# A minibinder for a Bacteroidota four helix bundle protein

A tyrosine near the C-terminus is the landmark of this site on the target, a four helix bundle protein from Bacteroidota. Leucines and lysines share the surface with it, and the 81-residue starting minibinder meets them with helix 1, helix 3 and a loop.

Target sequence: MSNNKKVYEYGFEKLEVWQISIQLVTEIYTVTGSFPDAEKFGLVSQLRRAAVSISSNIAEGNGREGKDKARFFQIAFSSLMEVLNQLIIASKLKYIEGERLYEIRTTIDEIANKLNALHRYAKSKS

Starting binder sequence: DDEEEEQELIAERLAGLSSRISRVLRKIAKGPVSKDDPLVKELKEIKKELKELKKKGDAALARLASDYIDEVQEVIDKIEQ

Co-folded model of the target and the binder:
């Protein structure tokens, strides 16, 4: 990889949870790409919107303080749970394999753990 | 701002270490573990990182790191008795 042309990194870009959430977004776009066309405006749209909401709220929360910051991390966590719920539904409908769901759940668990830590820390400062 | 960013990174790292502690402790609970077991080595590595984070963390994060250090040390001590 080339590291010679780096630009200024904003604070949220340094957060591991944000970086992992971006990877989750790309994973959601990949797996939903193989869903039936009938789901284009159903599970595909809902999953992609919820996934993007995770990283968006992490980025916005990082620019906030105190209770406001904690609230954005909480919203990100709620969006993460929405993604998990809809992936479980997709798995029950056979749109994704169980092994694939397990791999994505591992990523979701890591994001959840870090969001909880950031939420608690932001609350402790308010 | 840079200070708050650093503290948030520490909070994330402590969350990761807490998960590692839980995984190692579950494996240790499955059967007798000798003091030379790789799981004991992993606990000692976790403790080292916790100590570094404790030095860098604010009061709240340093206290949390200290609690994890105490938990890990208690397990190491029991194994090495």
């Amino acid at each position: 990889m080339s590291n010679n042309k780096k630009v200024y990194e904003y604070g949220f870009e340094k957060l591991e949870v944000w970086q992992i959430s971006i990877q989750l977004v790309t994973e959601i776009y990949t797996v939903t790409g193989s869903f039936p066309d009938a789901e284009k405006f159903g599970l595909v749209s809902q999953l992609r919107r919820a996934a993007v909401s995770i990283s968006s709220n992490i980025a916005e929360g990082n620019g906030r303080e105190g209770k406001d910051k904690a609230r954005f991390f909480q919203i990100a966590f709620s969006s993460l749970m929405e993604v998990l719920n809809q992936l479980i539904i997709a798995s029950k409908l056979k749109y994704i394999e169980g092994e694939r769901l397990y791999e994505i759940r591992t990523t979701i668990d890591e994001i959840a753990n870090k969001l909880n830590a950031l939420h608690r820390y932001a609350k402790s400062k308010s | 701002d840079d200070e708050e960013e650093e503290q948030e990174l520490i909070a994330e790292r402590l969350a990761g270490l807490s998960s590692r502690i839980s995984r190692v402790l579950r494996k240790i609970a499955k059967g007798p573990v000798s003091k030379d077991d790789p799981l004991v080595k992993e606990l000692k590595e976790i403790k080292k990182e916790l100590k570094e984070l404790k030095k860098k963390g604010d009061a709240a994060l340093a206290r949390l790191a200290s609690d994890y250090i105490d938990e890990v040390q208690e397990v190491i001590d029991k194994i090495e008795q």

All structures and binding effects described here come from prediction, and none has been measured. Each candidate carries one or more binder mutations and is compared with the reference, the best design up to that point.

## Helix 1 and the loop before helix 3

The first candidate, p.Glu12Tyr, comes out far behind the starting design in the prediction. In the reference, binder Glu12 on helix 1 rests against target Leu15, Glu16, Lys114 and Leu118, and hydrogen bonds to the backbone of Glu16 and Val17. The tyrosine variant cannot be placed reliably on the target. A carboxylate is a good acceptor for backbone NH groups, and a bulky phenol probably cannot take over that role.

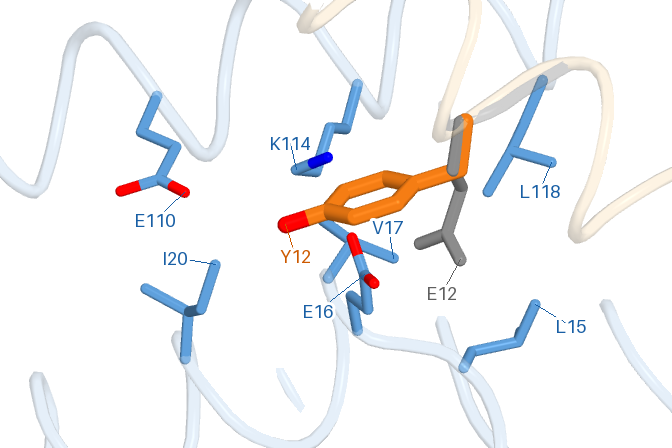
The p.Glu12Tyr variant laid onto the reference pose, with the old side chain in gray, the new one in orange and target residues including Leu15, Glu16, Val17 and Lys114 in blue. Dashes in these pictures mark polar contacts in a single prediction; the text goes by what most predictions agree on, which may be fewer bonds.

Together, p.Gln7Glu and p.Ile46Leu make the design less likely to bind, by the model. Binder Gln7 on helix 1 lies against target Tyr121 in the reference, while binder Ile46 on helix 2 has no consistent contact with the target. The candidate's binding position is uncertain, so a new charge beside the target ring cannot be separated from a change in the binder's own packing.

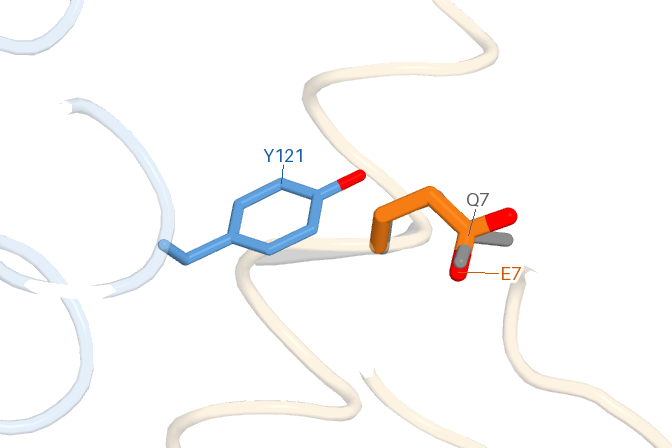
Close-up of p.Gln7Glu with target Tyr121.

Combining p.Glu8Asp with p.Glu12Lys is predicted to destabilize the complex. Binder Glu8 on helix 1 forms a salt bridge with target Lys69 and touches Leu118 and Tyr121. Aspartate keeps that charge with less reach, while lysine at binder position 12 cannot accept the hydrogen bonds that glutamate does. Either could matter, and the model offers no dependable arrangement to inspect.

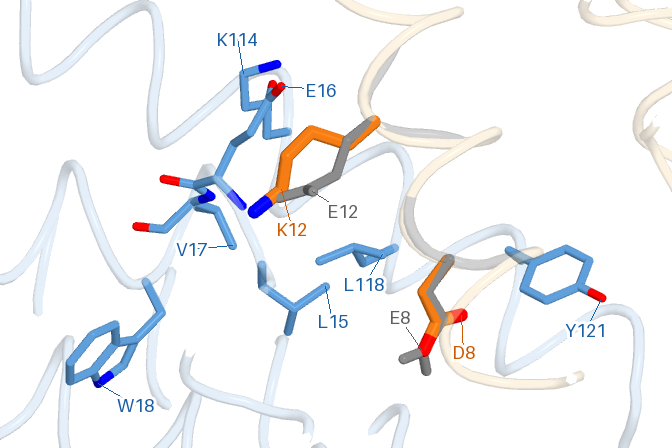
The p.Glu8Asp and p.Glu12Lys side chains overlaid on the reference pose, near target Leu15, Glu16, Val17, Lys114, Leu118 and Tyr121.

With p.Asp58Ile in the loop, the modelled interaction gets much weaker. Binder Asp58 both touches target Tyr121 and hydrogen bonds to it, whereas the isoleucine variant has no well-defined docking position. A branched hydrocarbon side chain cannot form a hydrogen bond, which plausibly accounts for the loss. The starting design remains the reference.

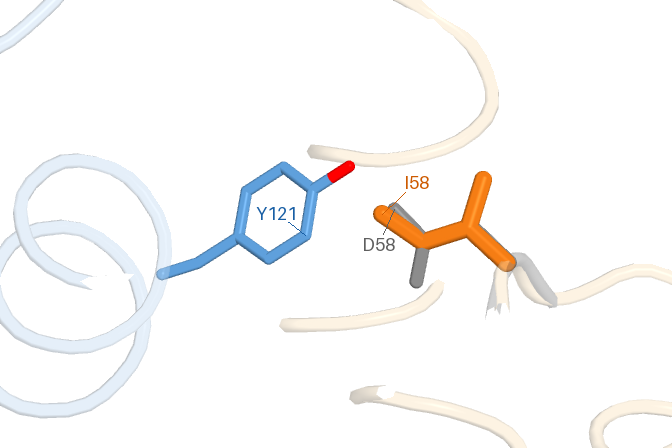
The p.Asp58Ile variant laid onto the reference pose beside target Tyr121.

## Around target Leu118 and Asn113

The mutation p.Glu8Tyr is predicted to stabilize the complex, and it is carried forward as the new reference. Binder position 8 gives up its salt bridge, but the ring lies against target Lys69, keeps Leu118 and Tyr121, and reaches Phe73 and Ala122. This largely nonpolar patch seems to suit an aromatic ring better than a carboxylate. Nearby, binder Leu9 gains contact with target Lys14 and binder Ala11 with target Tyr121, while binder Glu4 loses its salt bridge to target Lys69.

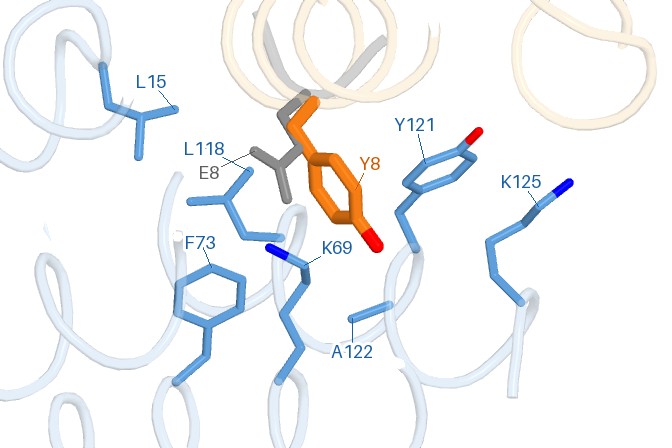
Close-up of p.Glu8Tyr among target Lys69, Phe73, Leu118, Tyr121 and Ala122.

Further along helix 1, p.Ser19Leu comes out about level in the prediction and is not kept. Binder Ser19 only grazes target Asn113 in this reference, and leucine makes similarly faint contact with target Glu110 and Asn113. The position appears too peripheral for a larger nonpolar side chain to bury useful surface.

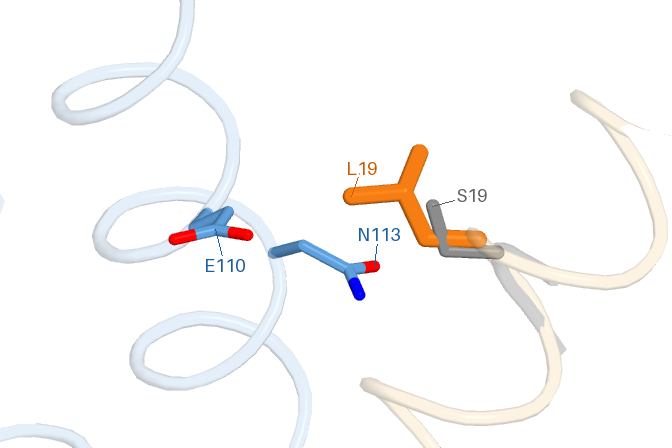
Close-up of p.Ser19Leu with target Glu110 and Asn113.

## The flanks of target Tyr121

On helix 3, p.Leu61Ser makes the design much less likely to bind, by the model. Binder Leu61 sits against target Tyr121, which serine hardly reaches, and binder Glu12 also loses contact with target Leu118. The likely cost is the loss of nonpolar cover for the tyrosine ring.

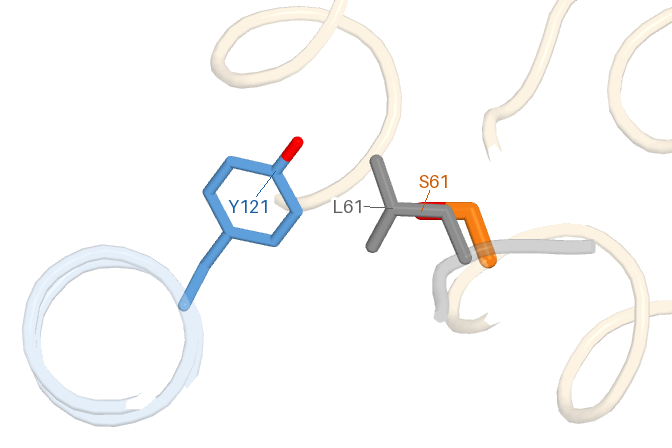
Close-up of p.Leu61Ser with target Tyr121.

The p.Asp58Tyr candidate falls far behind in the prediction. In the current reference, binder Asp58 has a salt bridge to target Lys125 as well as its hydrogen bond and packing with Tyr121. The model finds no convincing placement for the variant. Since isoleucine also fared badly here, the position probably calls for a small, acidic side chain, and a hydroxyl on a large ring is no substitute.

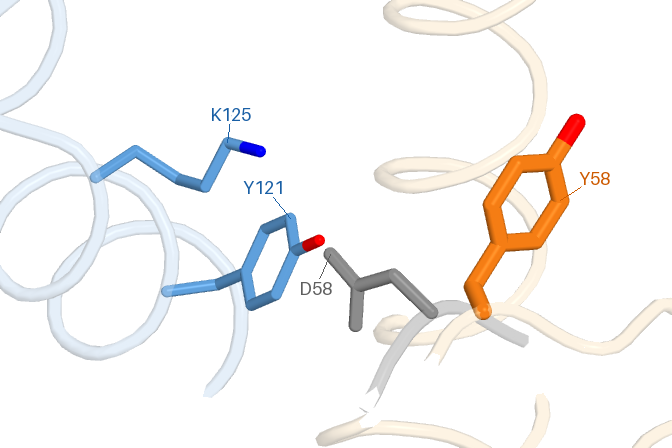
Close-up of p.Asp58Tyr with target Tyr121 and Lys125.

Pairing p.Tyr8Phe with p.Asp58Val is predicted to destabilize the complex greatly. Phenylalanine retains the ring that covers the patch around target Phe73, while valine removes the carboxylate that faces target Tyr121 and Lys125. No trustworthy pose emerges. The earlier results at binder position 58 make valine the likelier cause, although this pair does not isolate it.

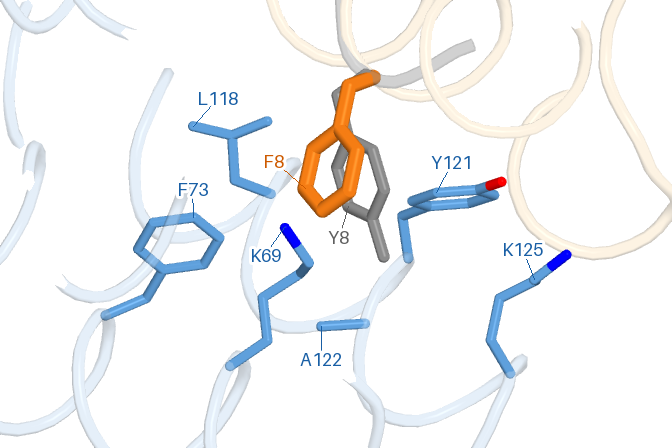
Close-up of p.Tyr8Phe with target Lys69, Phe73, Leu118, Tyr121, Ala122 and Lys125.

## Helix 1 along target Leu15 and Glu16

Near the start of helix 1, p.Glu5Leu makes the modelled interaction stronger and becomes part of the reference. Binder Glu5 forms a salt bridge with target Lys14, whereas leucine settles against target Gly11 and Leu15. Exposed salt bridges compete with water and often contribute little, so burying nonpolar surface may be the better trade. The predicted gain comes despite lost contacts between binder Glu12 and target Leu118, and between binder Ala15 and target Lys114.

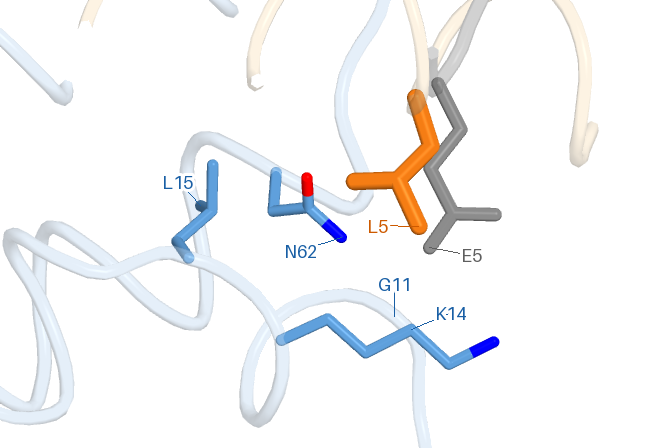
Close-up of p.Glu5Leu with target Gly11, Lys14, Leu15 and Asn62.

A candidate with p.Arg13Lys and p.Ala15Ser comes out behind in the prediction. At binder position 13, arginine and lysine both merely brush target Glu16. Binder Ala15 rests on target Asn113 and hydrogen bonds to it through its own backbone, while serine bonds to the backbone of Asn113 without that packing. Binder Glu12 also trades packing against target Lys114 for Val17 and Leu118, and binder Leu9 leaves target Lys14. Helix 1 may be seated differently, but neither mutation can be singled out.

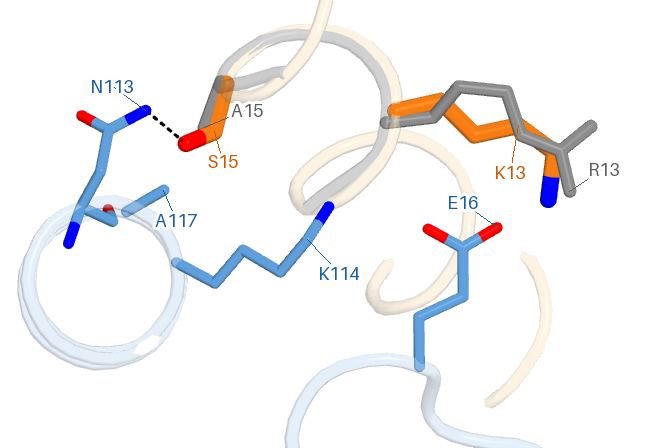
Close-up of p.Arg13Lys and p.Ala15Ser with target Glu16, Asn113, Lys114 and Ala117.

## The patch around target Lys69 and Phe73

With p.Tyr8Arg, the design is far less likely to bind, by the model. Binder Tyr8 spans target Lys69, Phe73, Leu118, Tyr121 and Ala122, and the arginine variant cannot be docked with any certainty. Arginine would bring a positive charge into a mostly nonpolar patch next to a lysine, which is a plausible source of the penalty.

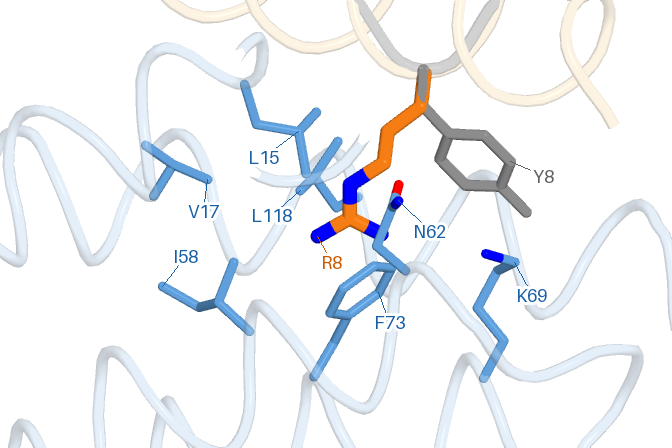
The p.Tyr8Arg variant overlaid on the reference pose, near target Leu15, Asn62, Lys69, Phe73 and Leu118.

At the same position, p.Tyr8Leu leaves the modelled interaction about unchanged, and the reference keeps tyrosine. Leucine holds on to target Phe73, Leu118 and Tyr121 but misses Lys69 and Ala122. Binder Glu4 now touches target Lys69, and binder Ala11 loses target Tyr121. Nonpolar bulk at the centre of the patch thus seems to matter more than aromaticity.

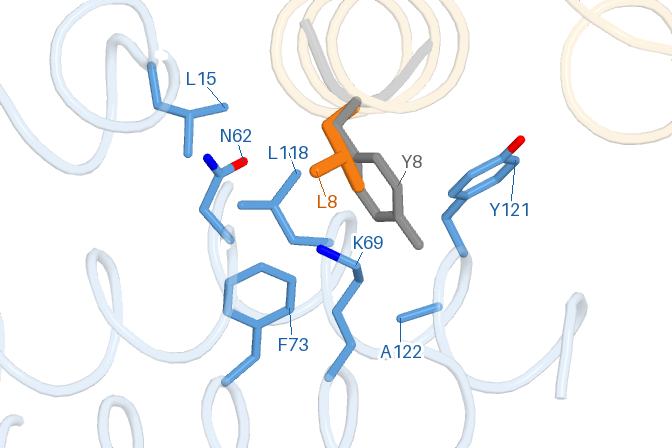
Close-up of p.Tyr8Leu among target Lys69, Phe73, Leu118, Tyr121 and Ala122.

The combination of p.Gln7Lys and p.Tyr8Phe is predicted to destabilize the complex. Binder Lys7 touches target Tyr121 as glutamine does, and binder Phe8 meets the same target residues as tyrosine. The contacts do not explain the result, which could stem from the added charge, the missing hydroxyl or both.

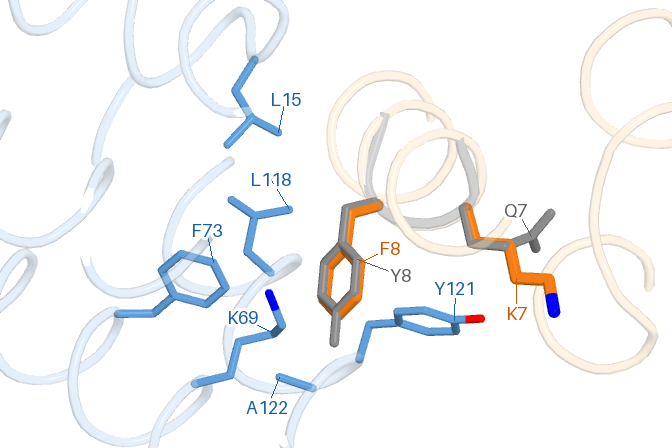
Close-up of p.Gln7Lys and p.Tyr8Phe with target Lys69, Phe73, Leu118, Tyr121 and Ala122.

## Helices 1 and 3 against the target's C-terminal helix

On helix 3, p.Ala60Gln with p.Glu71Lys comes out ahead in the prediction, and both mutations pass into the reference. Binder Ala60 has no lasting contact with the target, but glutamine is long enough to lie against target Tyr121 and hydrogen bond to Ser124. Binder position 71 makes no regular target contact with either side chain, and binder Ser19 loses a hydrogen bond to target Asn113. The new glutamine contacts offer a possible explanation, but the charge reversal is not tested separately and may contribute.

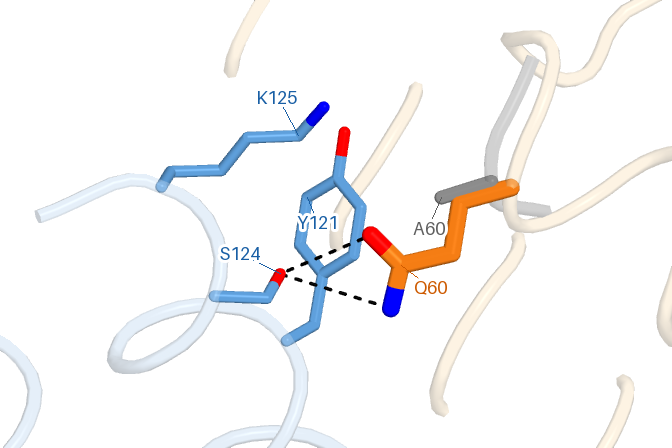
Close-up of p.Ala60Gln with target Tyr121, Ser124 and Lys125.

Returning to the starting residue with p.Tyr8Glu makes the modelled interaction weaker. Glutamate hydrogen bonds to target Asn62, pairs with Lys69 and touches Leu118, but gives up Phe73, Tyr121 and Ala122. Binder Glu4 regains its salt bridge to target Lys69, binder Ala11 loses target Tyr121, and binder Glu12 shifts its packing from target Lys114 to Val17. As before, polar contacts here appear to be worth less than covering the nonpolar patch.

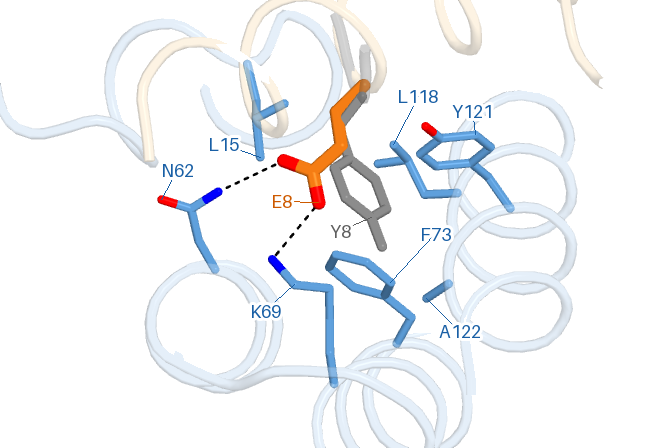
Close-up of p.Tyr8Glu with target Asn62, Lys69, Phe73, Leu118, Tyr121 and Ala122.

In helix 1, p.Ala11Gly is predicted to destabilize the complex severely. The methyl group of binder Ala11 sits against target Tyr121, while glycine keeps no stable contact with the target. Binder Leu5 also loses target Leu15. Glycine both removes packing surface and favors a helix less than alanine does, and either effect could be at work.

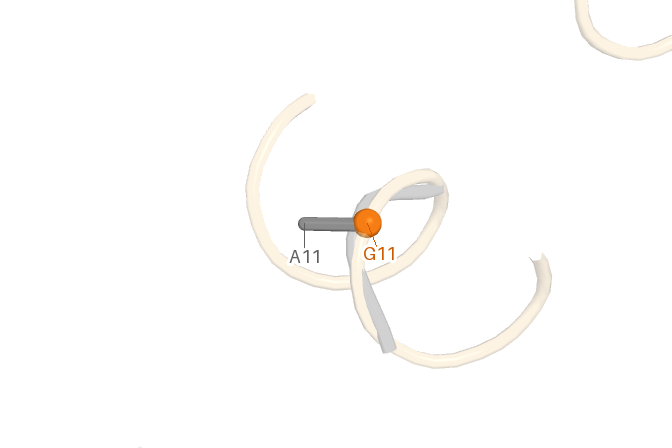
Close-up of p.Ala11Gly, with the reference binder laid onto the candidate's pose.

## The interface as a whole

The best design overall carries p.Glu5Leu, p.Glu8Tyr, p.Ala60Gln and p.Glu71Lys. It comes out far ahead of the starting design in the prediction, and its interface is modelled with confidence.

Final binder sequence: DDEELEQYLIAERLAGLSSRISRVLRKIAKGPVSKDDPLVKELKEIKKELKELKKKGDAQLARLASDYIDKVQEVIDKIEQ

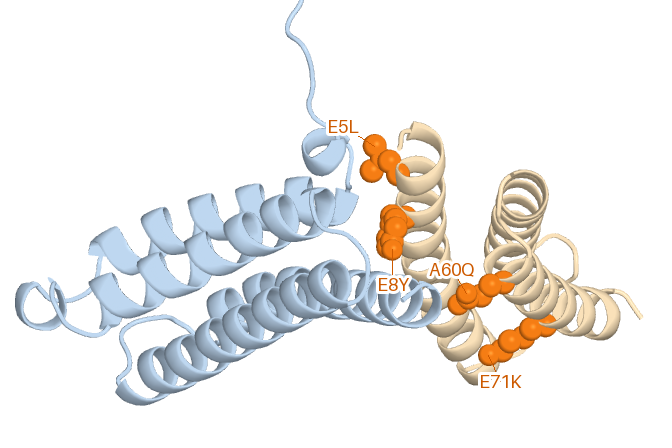
The whole final complex, with the target in pale blue, the binder in pale orange and the side chains that differ from the start as orange spheres.

The predictions favor a binder that surrounds target Tyr121 and covers the nonpolar surface beside it. Binder position 8 does best with a sizeable hydrophobic side chain against target Phe73 and Leu118, with tyrosine and leucine about equal. Leucine is preferred to glutamate at binder position 5, facing target Gly11 and Leu15. Binder Ala11 and Leu61 supply nonpolar packing against target Tyr121. Glutamines at binder positions 7 and 60 also touch that residue, though the evidence for each comes only from paired mutations.

The model also favors keeping binder Glu12, which hydrogen bonds to the backbone of target Glu16 and Val17, and binder Asp58, which engages target Tyr121 and Lys125. Binder position 19 accepts serine or leucine. The changes to avoid in the binder, by these predictions, are a charged residue at position 8, tyrosine at 12, a hydrophobic or aromatic replacement at 58, and the trimming of Ala11 to glycine or Leu61 to serine.